User: The target is a MYM-type domain-containing protein from Acidobacteriota.

Target sequence: MDAGPSNLANPFYRCAGPNCGVQKGSTDRWWLMWTSFGEYNRPLLYLCAWDEEIAQKEGTLHLCGERCAQRLQSQFMGNVRESQFKRTGA

Starting nanobody, numbered sequentially along the chain: EVQLVESGGGVVQPGRSLRLSCAASGFIFLRYFMHWVRQAPGKGLEWIGNIGSYFNPYYNPSLKSLVTISRDDSTNTLYLQMNSLRAEDTAIYYCARGKNADGNYDYWGKGTLVTVSS

Co-folded model of the target and the binder:
């Protein structure tokens, strides 16, 4: 599927919050979130206020407000705990 | 450089289950939401769902009861479990890399064909 949607960048930002998907307006104040790894592959979650350069980086999540950011943060924290629980024989 | 390779397709009888895999390489897998999308013969693309590392999967509501998406970040592999398959599930199944959860796909696999037929 070489000619599919992956060949075109979406010209606007949409909220990555669960069941959200609202489109960002030019004056909206949004949040950014992304994941990375620290030493020993420790999962890290970053959150910062909107910055256009960061917003354009690959892997960055665009979030319309605190509620959507909190929902994703909660999922992340719970899933990290579950991953650690599985390794210890839950 | 970025590669996505689907596997696990084939001919399967109605009512059966099938698990597809997508092997990813050439990028930091855990930084990306990964998606499953399918295309039935003569039809447009249909989004199945997505999953981000340490985030819950999210599904197309019309398919939610039939599919389960998971990922294994230690092996850079995305999975699609399909249950109670029907003839209308016959399609080419693609994995795709998204910049986020909204379906901005920048790379696609070649797809794997699933044929549901008696």
């Amino acid at each position: 599927m070489d000619a599919g949607p992956s060949n075109l960048a979406n010209p606007f930002y949409r909220c990555a919050g669960p069941n959200c998907g609202v489109q960002k307006g030019s004056t909206d104040r949004w949040w950014l979130m992304w994941t990375s790894f620290g030493e020993y592959n420790r999962p890290l979650l970053y959150l910062c206020a909107w910055d256009e350069e960061i917003a354009q980086k690959e892997g960055t999540l665009h979030l319309c407000g605190e509620r959507c950011a909190q929902r994703l943060q909660s999922q992340f924290m719970g899933n990290v705990r579950e991953s650690q629980f599985k390794r210890t024989g839950a | 450089e970025v590669q996505l390779v689907e596997s696990g397709g084939g001919v399967v009888q109605p009512g059966r289950s099938l698990r597809l895999s997508c092997a990813a390489s050439g990028f930091i897998f855990l930084r990306y939401f990964m998606h499953w999308v399918r295309q039935a013969p003569g039809k447009g693309l249909e989004w199945i769902g997505n999953i981000g590392s340490y985030f819950n999967p999210y599904y197309n509501p019309s398919l939610k009861s039939l599919v389960t998406i998971s990922r294994d970040d230690s092996t850079n592999t995305l999975y699609l479990q399909m249950n109670s398959l029907r003839a209308e599930d016959t399609a080419i199944y693609y994995c795709a890399r998204g910049k986020n959860a909204d379906g901005n796909y920048d790379y696609w696999g070649k797809g794997t064909l699933v044929t549901v037929s008696s």

Model: The structures and outcomes discussed here are computed predictions, plausible but untested by experiment.

User: Is the predicted effect of the binder swaps F55Q and D102W on affinity positive, negative, or null?

Model: Strongly negative, so the starting design remains our reference, the best so far. Its F55 rests against target T35, L61, L72 and F76, and its D102 against target R14. The candidate has no reliable placement. Taking an aromatic ring from that largely hydrophobic patch is a likely cause, though the bulky tryptophan may contribute.

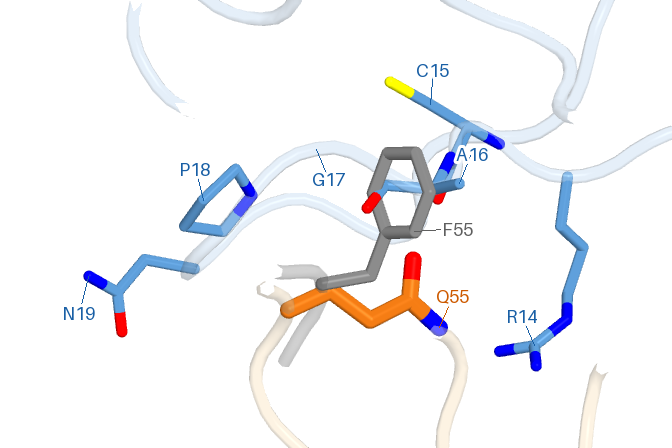
F55Q with target R14 through N19, showing the old side chain in gray, the new in orange and target residues in blue. Only one of the repeated predictions is pictured each time, with dashes for its possible hydrogen bonds; only those that persist from model to model count as bonds in the text.

User: Say whether N100M raises predicted binding.

Model: It doesn't; binding is flat, and N100 stays. Both side chains only graze target T60 and H62, so methionine apparently finds little to grip.

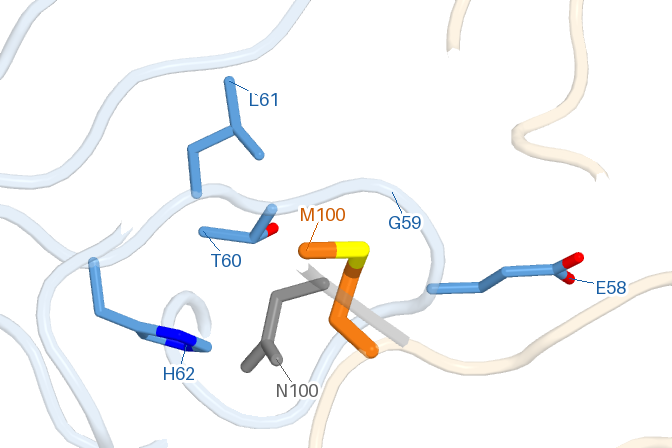
N100M with target E58 through H62.

User: Is the Y54G variant expected to bind more tightly than the reference?

Model: No, far less tightly. Binder Y54 lies against target P43, F76, N79 and V80, and its backbone hydrogen-bonds to N79. With glycine, no convincing binding position emerges, probably because the ring's packing is gone and the CDR2 loop is more flexible.

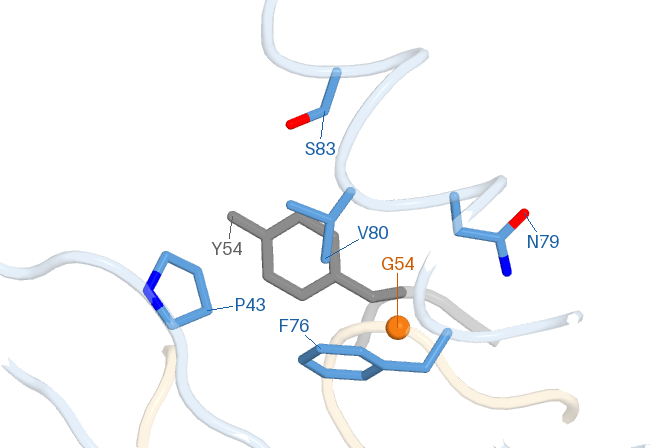
Y54G with target P43, F76, N79, V80 and S83.

User: Is the modelled effect of F33Y positive, negative, or null?

Model: Null, so F33 stays. Either ring leans on target L61, and the added hydroxyl finds no partner. Binder Y54 picks up contact with target F37, without evident benefit.

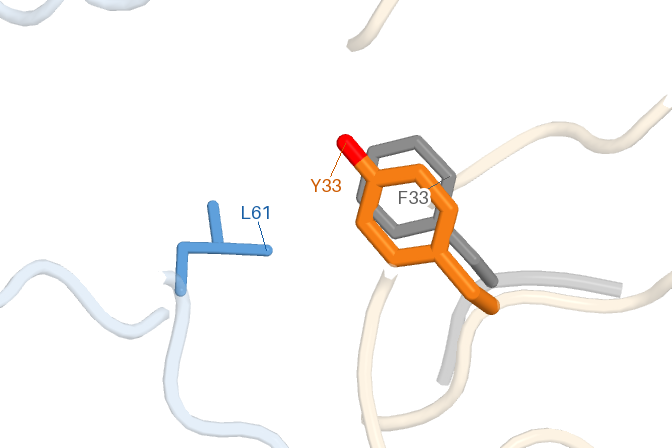
F33Y with target L61.

User: Say whether D102E with Y107L raises predicted binding.

Model: It doesn't; binding is about level, and neither is kept. Binder E102 still touches target R14 and adds hydrogen bonds to its backbone and to target H62. However, binder R97 loses its salt bridge to target E58, perhaps cancelling the gain. Neither residue at binder position 107 has a lasting target contact.

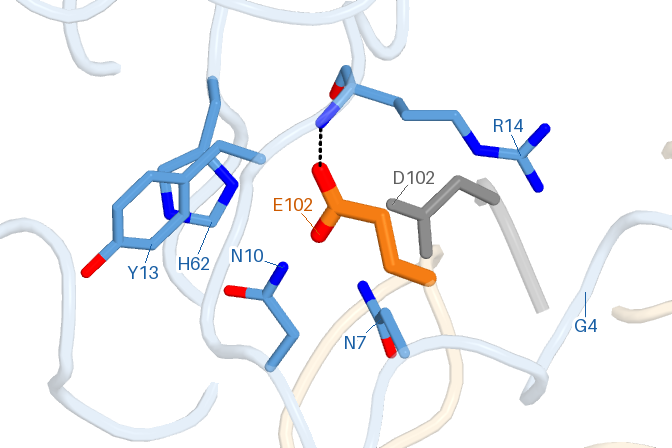
D102E with target Y13, R14, H62 and nearby residues.

User: Is the Y58Q variant predicted to bind more tightly than the reference?

Model: Yes, more tightly, and it becomes the reference. Binder Y58 rests on target N19, whereas glutamine only brushes target A16 and G17. Binder Y32 also stops packing against target E58. These contacts don't explain the improvement.

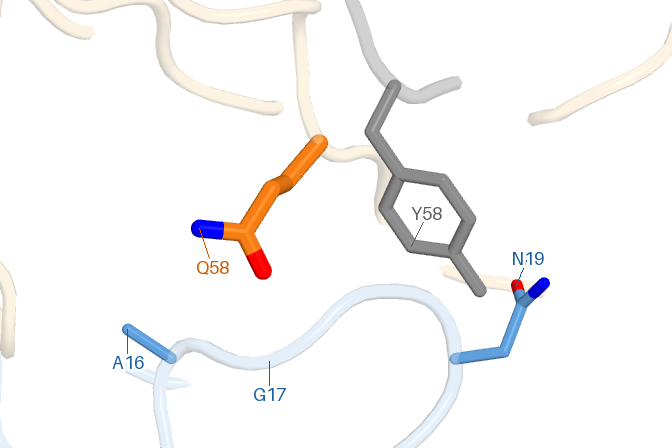
Y58Q with target A16, G17 and N19.

User: Is the computed effect of F55N positive, negative, or null?

Model: Strongly negative. The binder no longer settles into a dependable position. This swap stands alone, so it suggests that a small polar amide cannot replace the ring against target L61, L72 and F76.

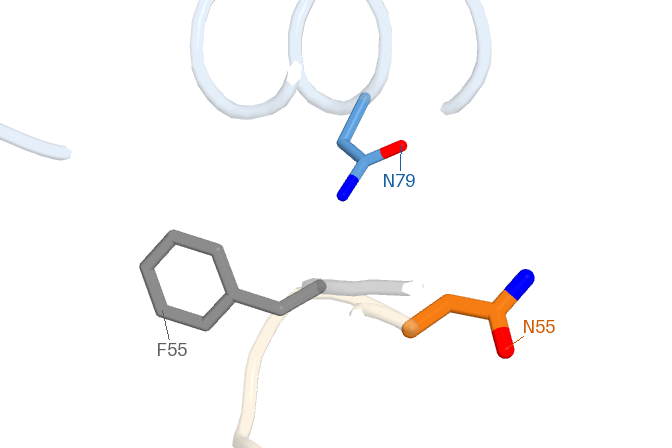
F55N with target N79, the old and new binders superimposed.

User: Say whether Y54N with N104M raises predicted binding.

Model: It doesn't; it lowers it sharply, leaving the complex uncertain. In the reference, binder N104 only skims target L8, while Y54 covers target F37, P43, F76, N79 and V80. Losing the tyrosine is the likelier cause, though the pair doesn't isolate it.

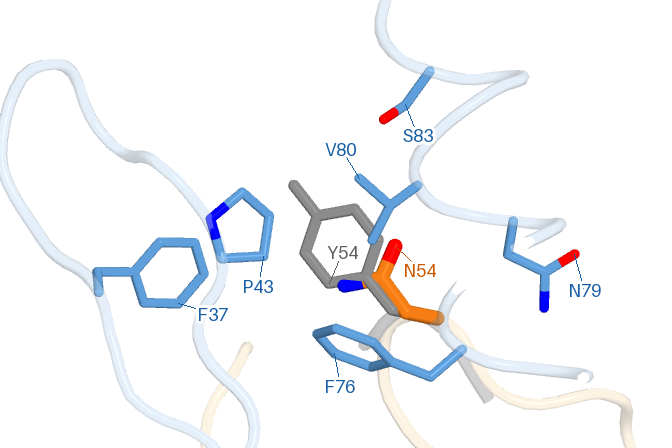
Y54N with target F37, P43, F76, N79, V80 and S83.

User: Is the candidate with L30Y and Y54N expected to bind more tightly than the reference?

Model: No, far less tightly. Binder Y30 keeps leucine's contact with target F37, reaches S36, and adds hydrogen bonds with T35 and the F37 backbone. Binder N54 retains target F76, V80 and the backbone bond to N79, but loses packing against F37, P43 and N79. Elsewhere, binder R31 leaves target F37 and binder Y32 regains packing against target E58. The additions seemingly cannot replace the ring at 54.

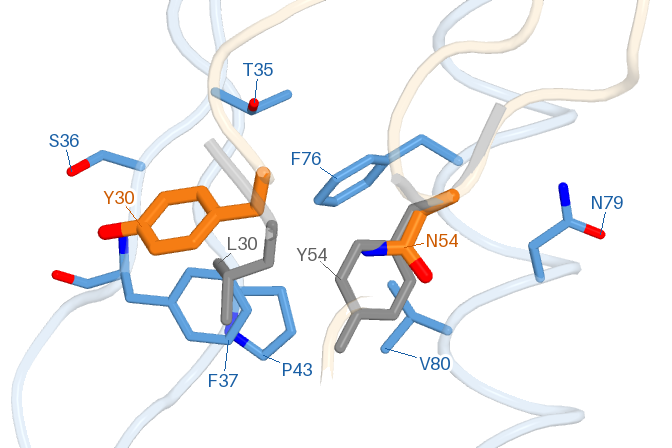
Y54N and L30Y with target T35, S36, F37, P43, F76, N79 and V80.

User: Is the predicted effect of N56H with K99R positive, negative, or null?

Model: Negative. Binder H56 stays against target Q75 but trades asparagine's hydrogen bond to target N79 for another to Q75. Binder R99 preserves lysine's contacts with target E58 and G59 and adds a bond to the target Q56 backbone, while binder Y32 again packs against E58. The lost N79 bond may matter, but either swap could be responsible.

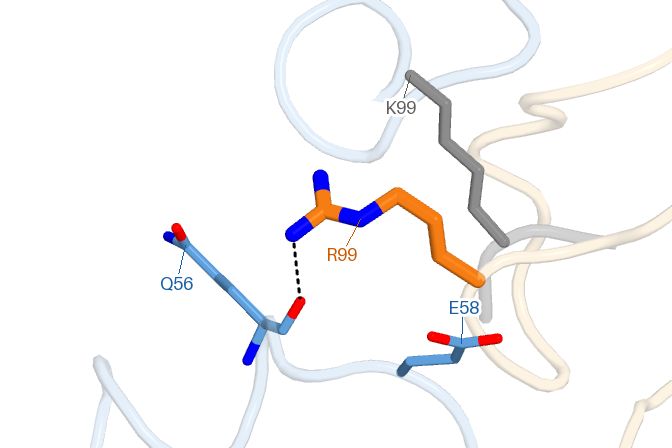
K99R with target Q56 and E58.

User: Say whether D102E alone raises modelled binding.

Model: It does, and it joins Y58Q in the reference. Binder D102 already hydrogen-bonds to target H62 in this background. Glutamate, one carbon longer, keeps that bond while also resting against target R14 and bonding to its backbone, so reach probably helps. Its earlier flat result could reflect either Y107L or the absence of Y58Q.

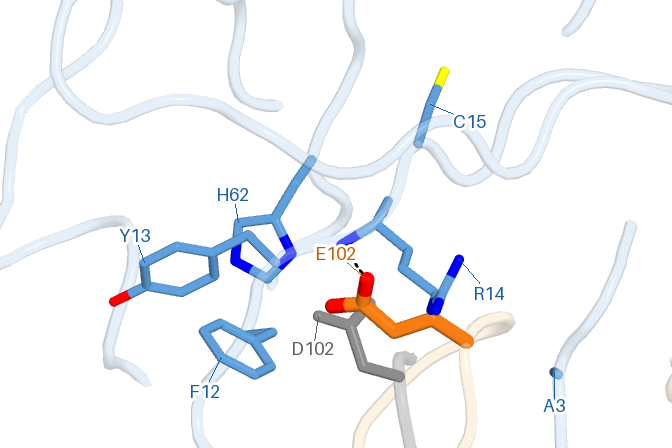
D102E with target F12 through C15 and H62.

User: Is the candidate with Q58Y and K99L predicted to bind more tightly than the reference?

Model: No, far less tightly, and it cannot be placed reliably. In the reference, binder Q58 now hydrogen-bonds to the target A16 backbone, and binder K99 pairs backbone to backbone with target G59. Undoing a helpful swap probably costs something, and leucine may unsettle that pairing, but their shares are unknown.

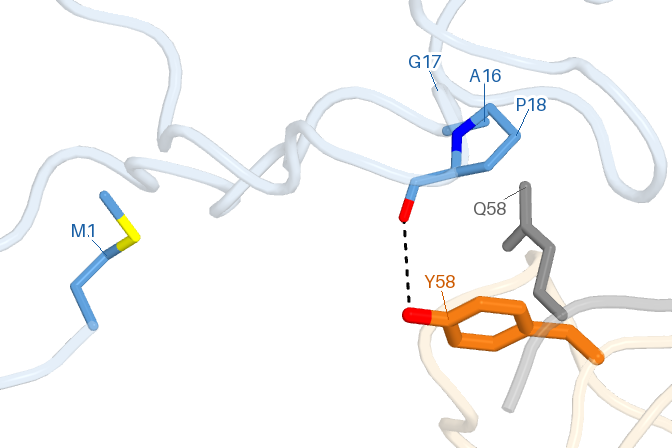
Q58Y with target M1, A16, G17 and P18.

User: Is the expected effect of L30H positive, negative, or null?

Model: Negative. Both residues touch target F37, so the contacts alone give no reason. The more polar histidine may simply suit that hydrophobic ring less well.

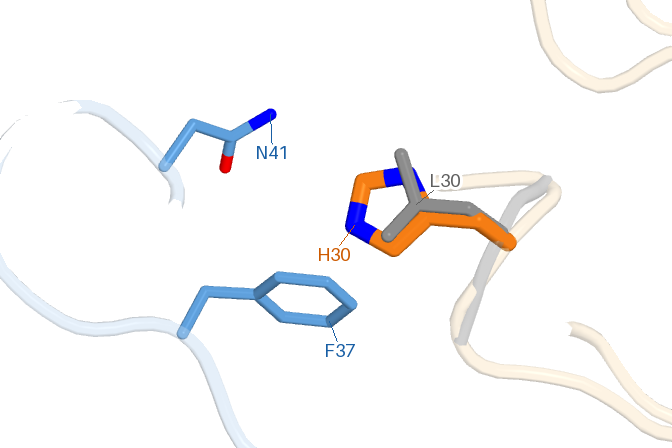
L30H with target F37 and N41.

User: Say whether A101E with E102Y raises predicted binding.

Model: It doesn't; it lowers it, and the binder shifts. Its position 101 goes from grazing target M1, A16 and L61 to grazing E58. Binder Y102 gives up glutamate's bonds to target R14 and H62 for faint contact with K57 and E58, and binder Q58 loses its bond to target A16. Those lost bonds plausibly explain the decline, whichever swap drives it.

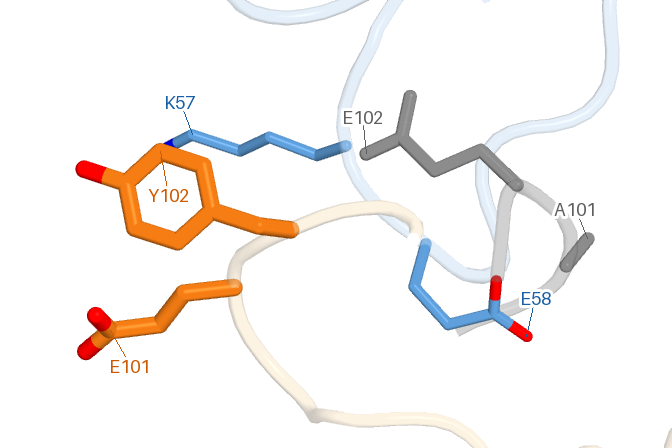
E102Y and A101E with target K57 and E58, the old and new binders superimposed.

User: Is the candidate with Y32H and G52Y expected to bind more tightly than the reference?

Model: Yes, more tightly, and both swaps carry forward. Binder H32 preserves tyrosine's hydrogen bond to target E58. Where glycine has no stable contact, binder Y52 lies against target G59 and L61 and bonds to the G59 backbone. Binder F33 also gains contact with target G59, binder S53 a hydrogen bond to target T35, and binder F55 contact with target M33. Filling empty space probably helps, though neither swap is tested alone.

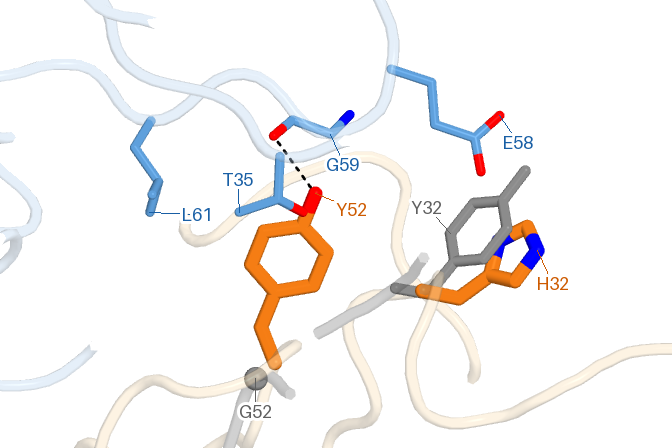
G52Y and Y32H with target T35, E58, G59 and L61.

User: Is the computed effect of N56L positive, negative, or null?

Model: Negative. Leucine retains the packing and backbone bond with target Q75, but its side chain cannot hydrogen-bond to target N79. Histidine loses that bond too, which suggests that asparagine's amide fits this spot.

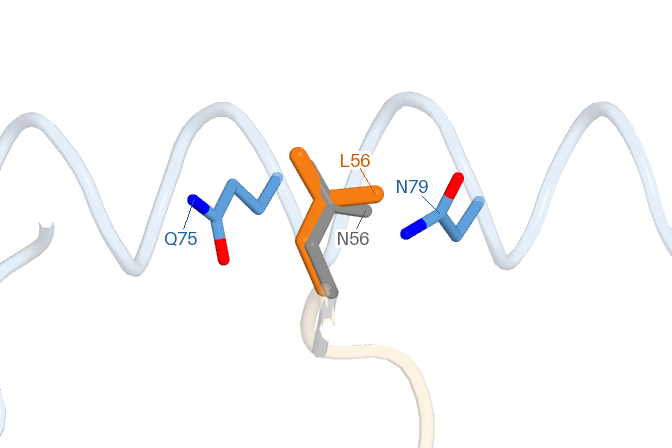
N56L with target Q75 and N79.

User: Say whether R31E with F33I raises predicted binding.

Model: It does, and this candidate becomes the reference. Binder E31 touches target F37 as arginine does, while binder I33 keeps target G59 but releases L61. Binder Y52 gains a bond to the target T35 backbone, binder S53 settles against T35, and binder R97 forms its salt bridge with target E58. The smaller isoleucine may let its neighbours seat better, but the charge reversal could also contribute.

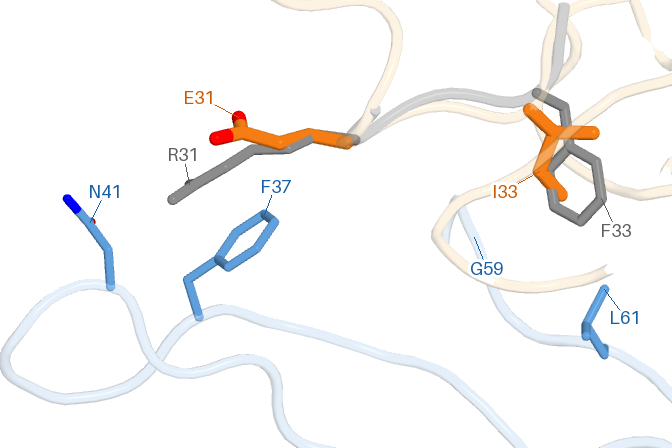
F33I and R31E with target F37, N41, G59 and L61.

User: Which design is best overall?

Model: This latest reference, which is predicted to bind far better than the start. It carries R31E, Y32H, F33I, G52Y, Y58Q and D102E.

Final sequence: EVQLVESGGGVVQPGRSLRLSCAASGFIFLEHIMHWVRQAPGKGLEWIGNIYSYFNPQYNPSLKSLVTISRDDSTNTLYLQMNSLRAEDTAIYYCARGKNAEGNYDYWGKGTLVTVSS

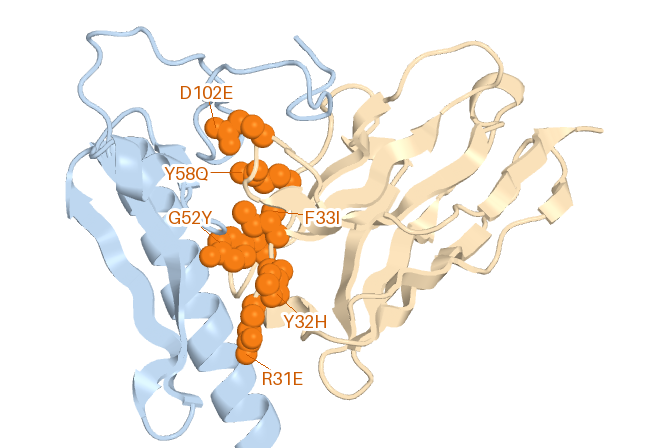
The final complex, with the target pale blue, the binder pale orange and side chains that differ from the start as orange spheres.

User: What does this target want from a binder?

Model: The predictions favor aromatic rings at binder positions 54 and 55, covering the hydrophobic surface formed by target strand residues F37, P43 and L61 and helix residues L72, F76 and V80. Around that core, they favor binder L30 against target F37, and polar side chains of suitable reach: binder N56 for target N79, binder Q58 for the target A16 backbone, and binder E102 for target R14 and H62.

Binder Y52 with H32, and I33 with E31, are favored as pairs, with the tyrosine spanning the target T35 and G59 backbones. Binder R97 and K99 hold target E58 and G59, and the target's acidic E58 also takes a hydrogen bond from binder H32.

Above all, the predictions argue against replacing the rings at 54 and 55 with small or amide-bearing residues. They also discourage histidine at 30 and swaps that sacrifice the hydrogen bonds at 56 or 102.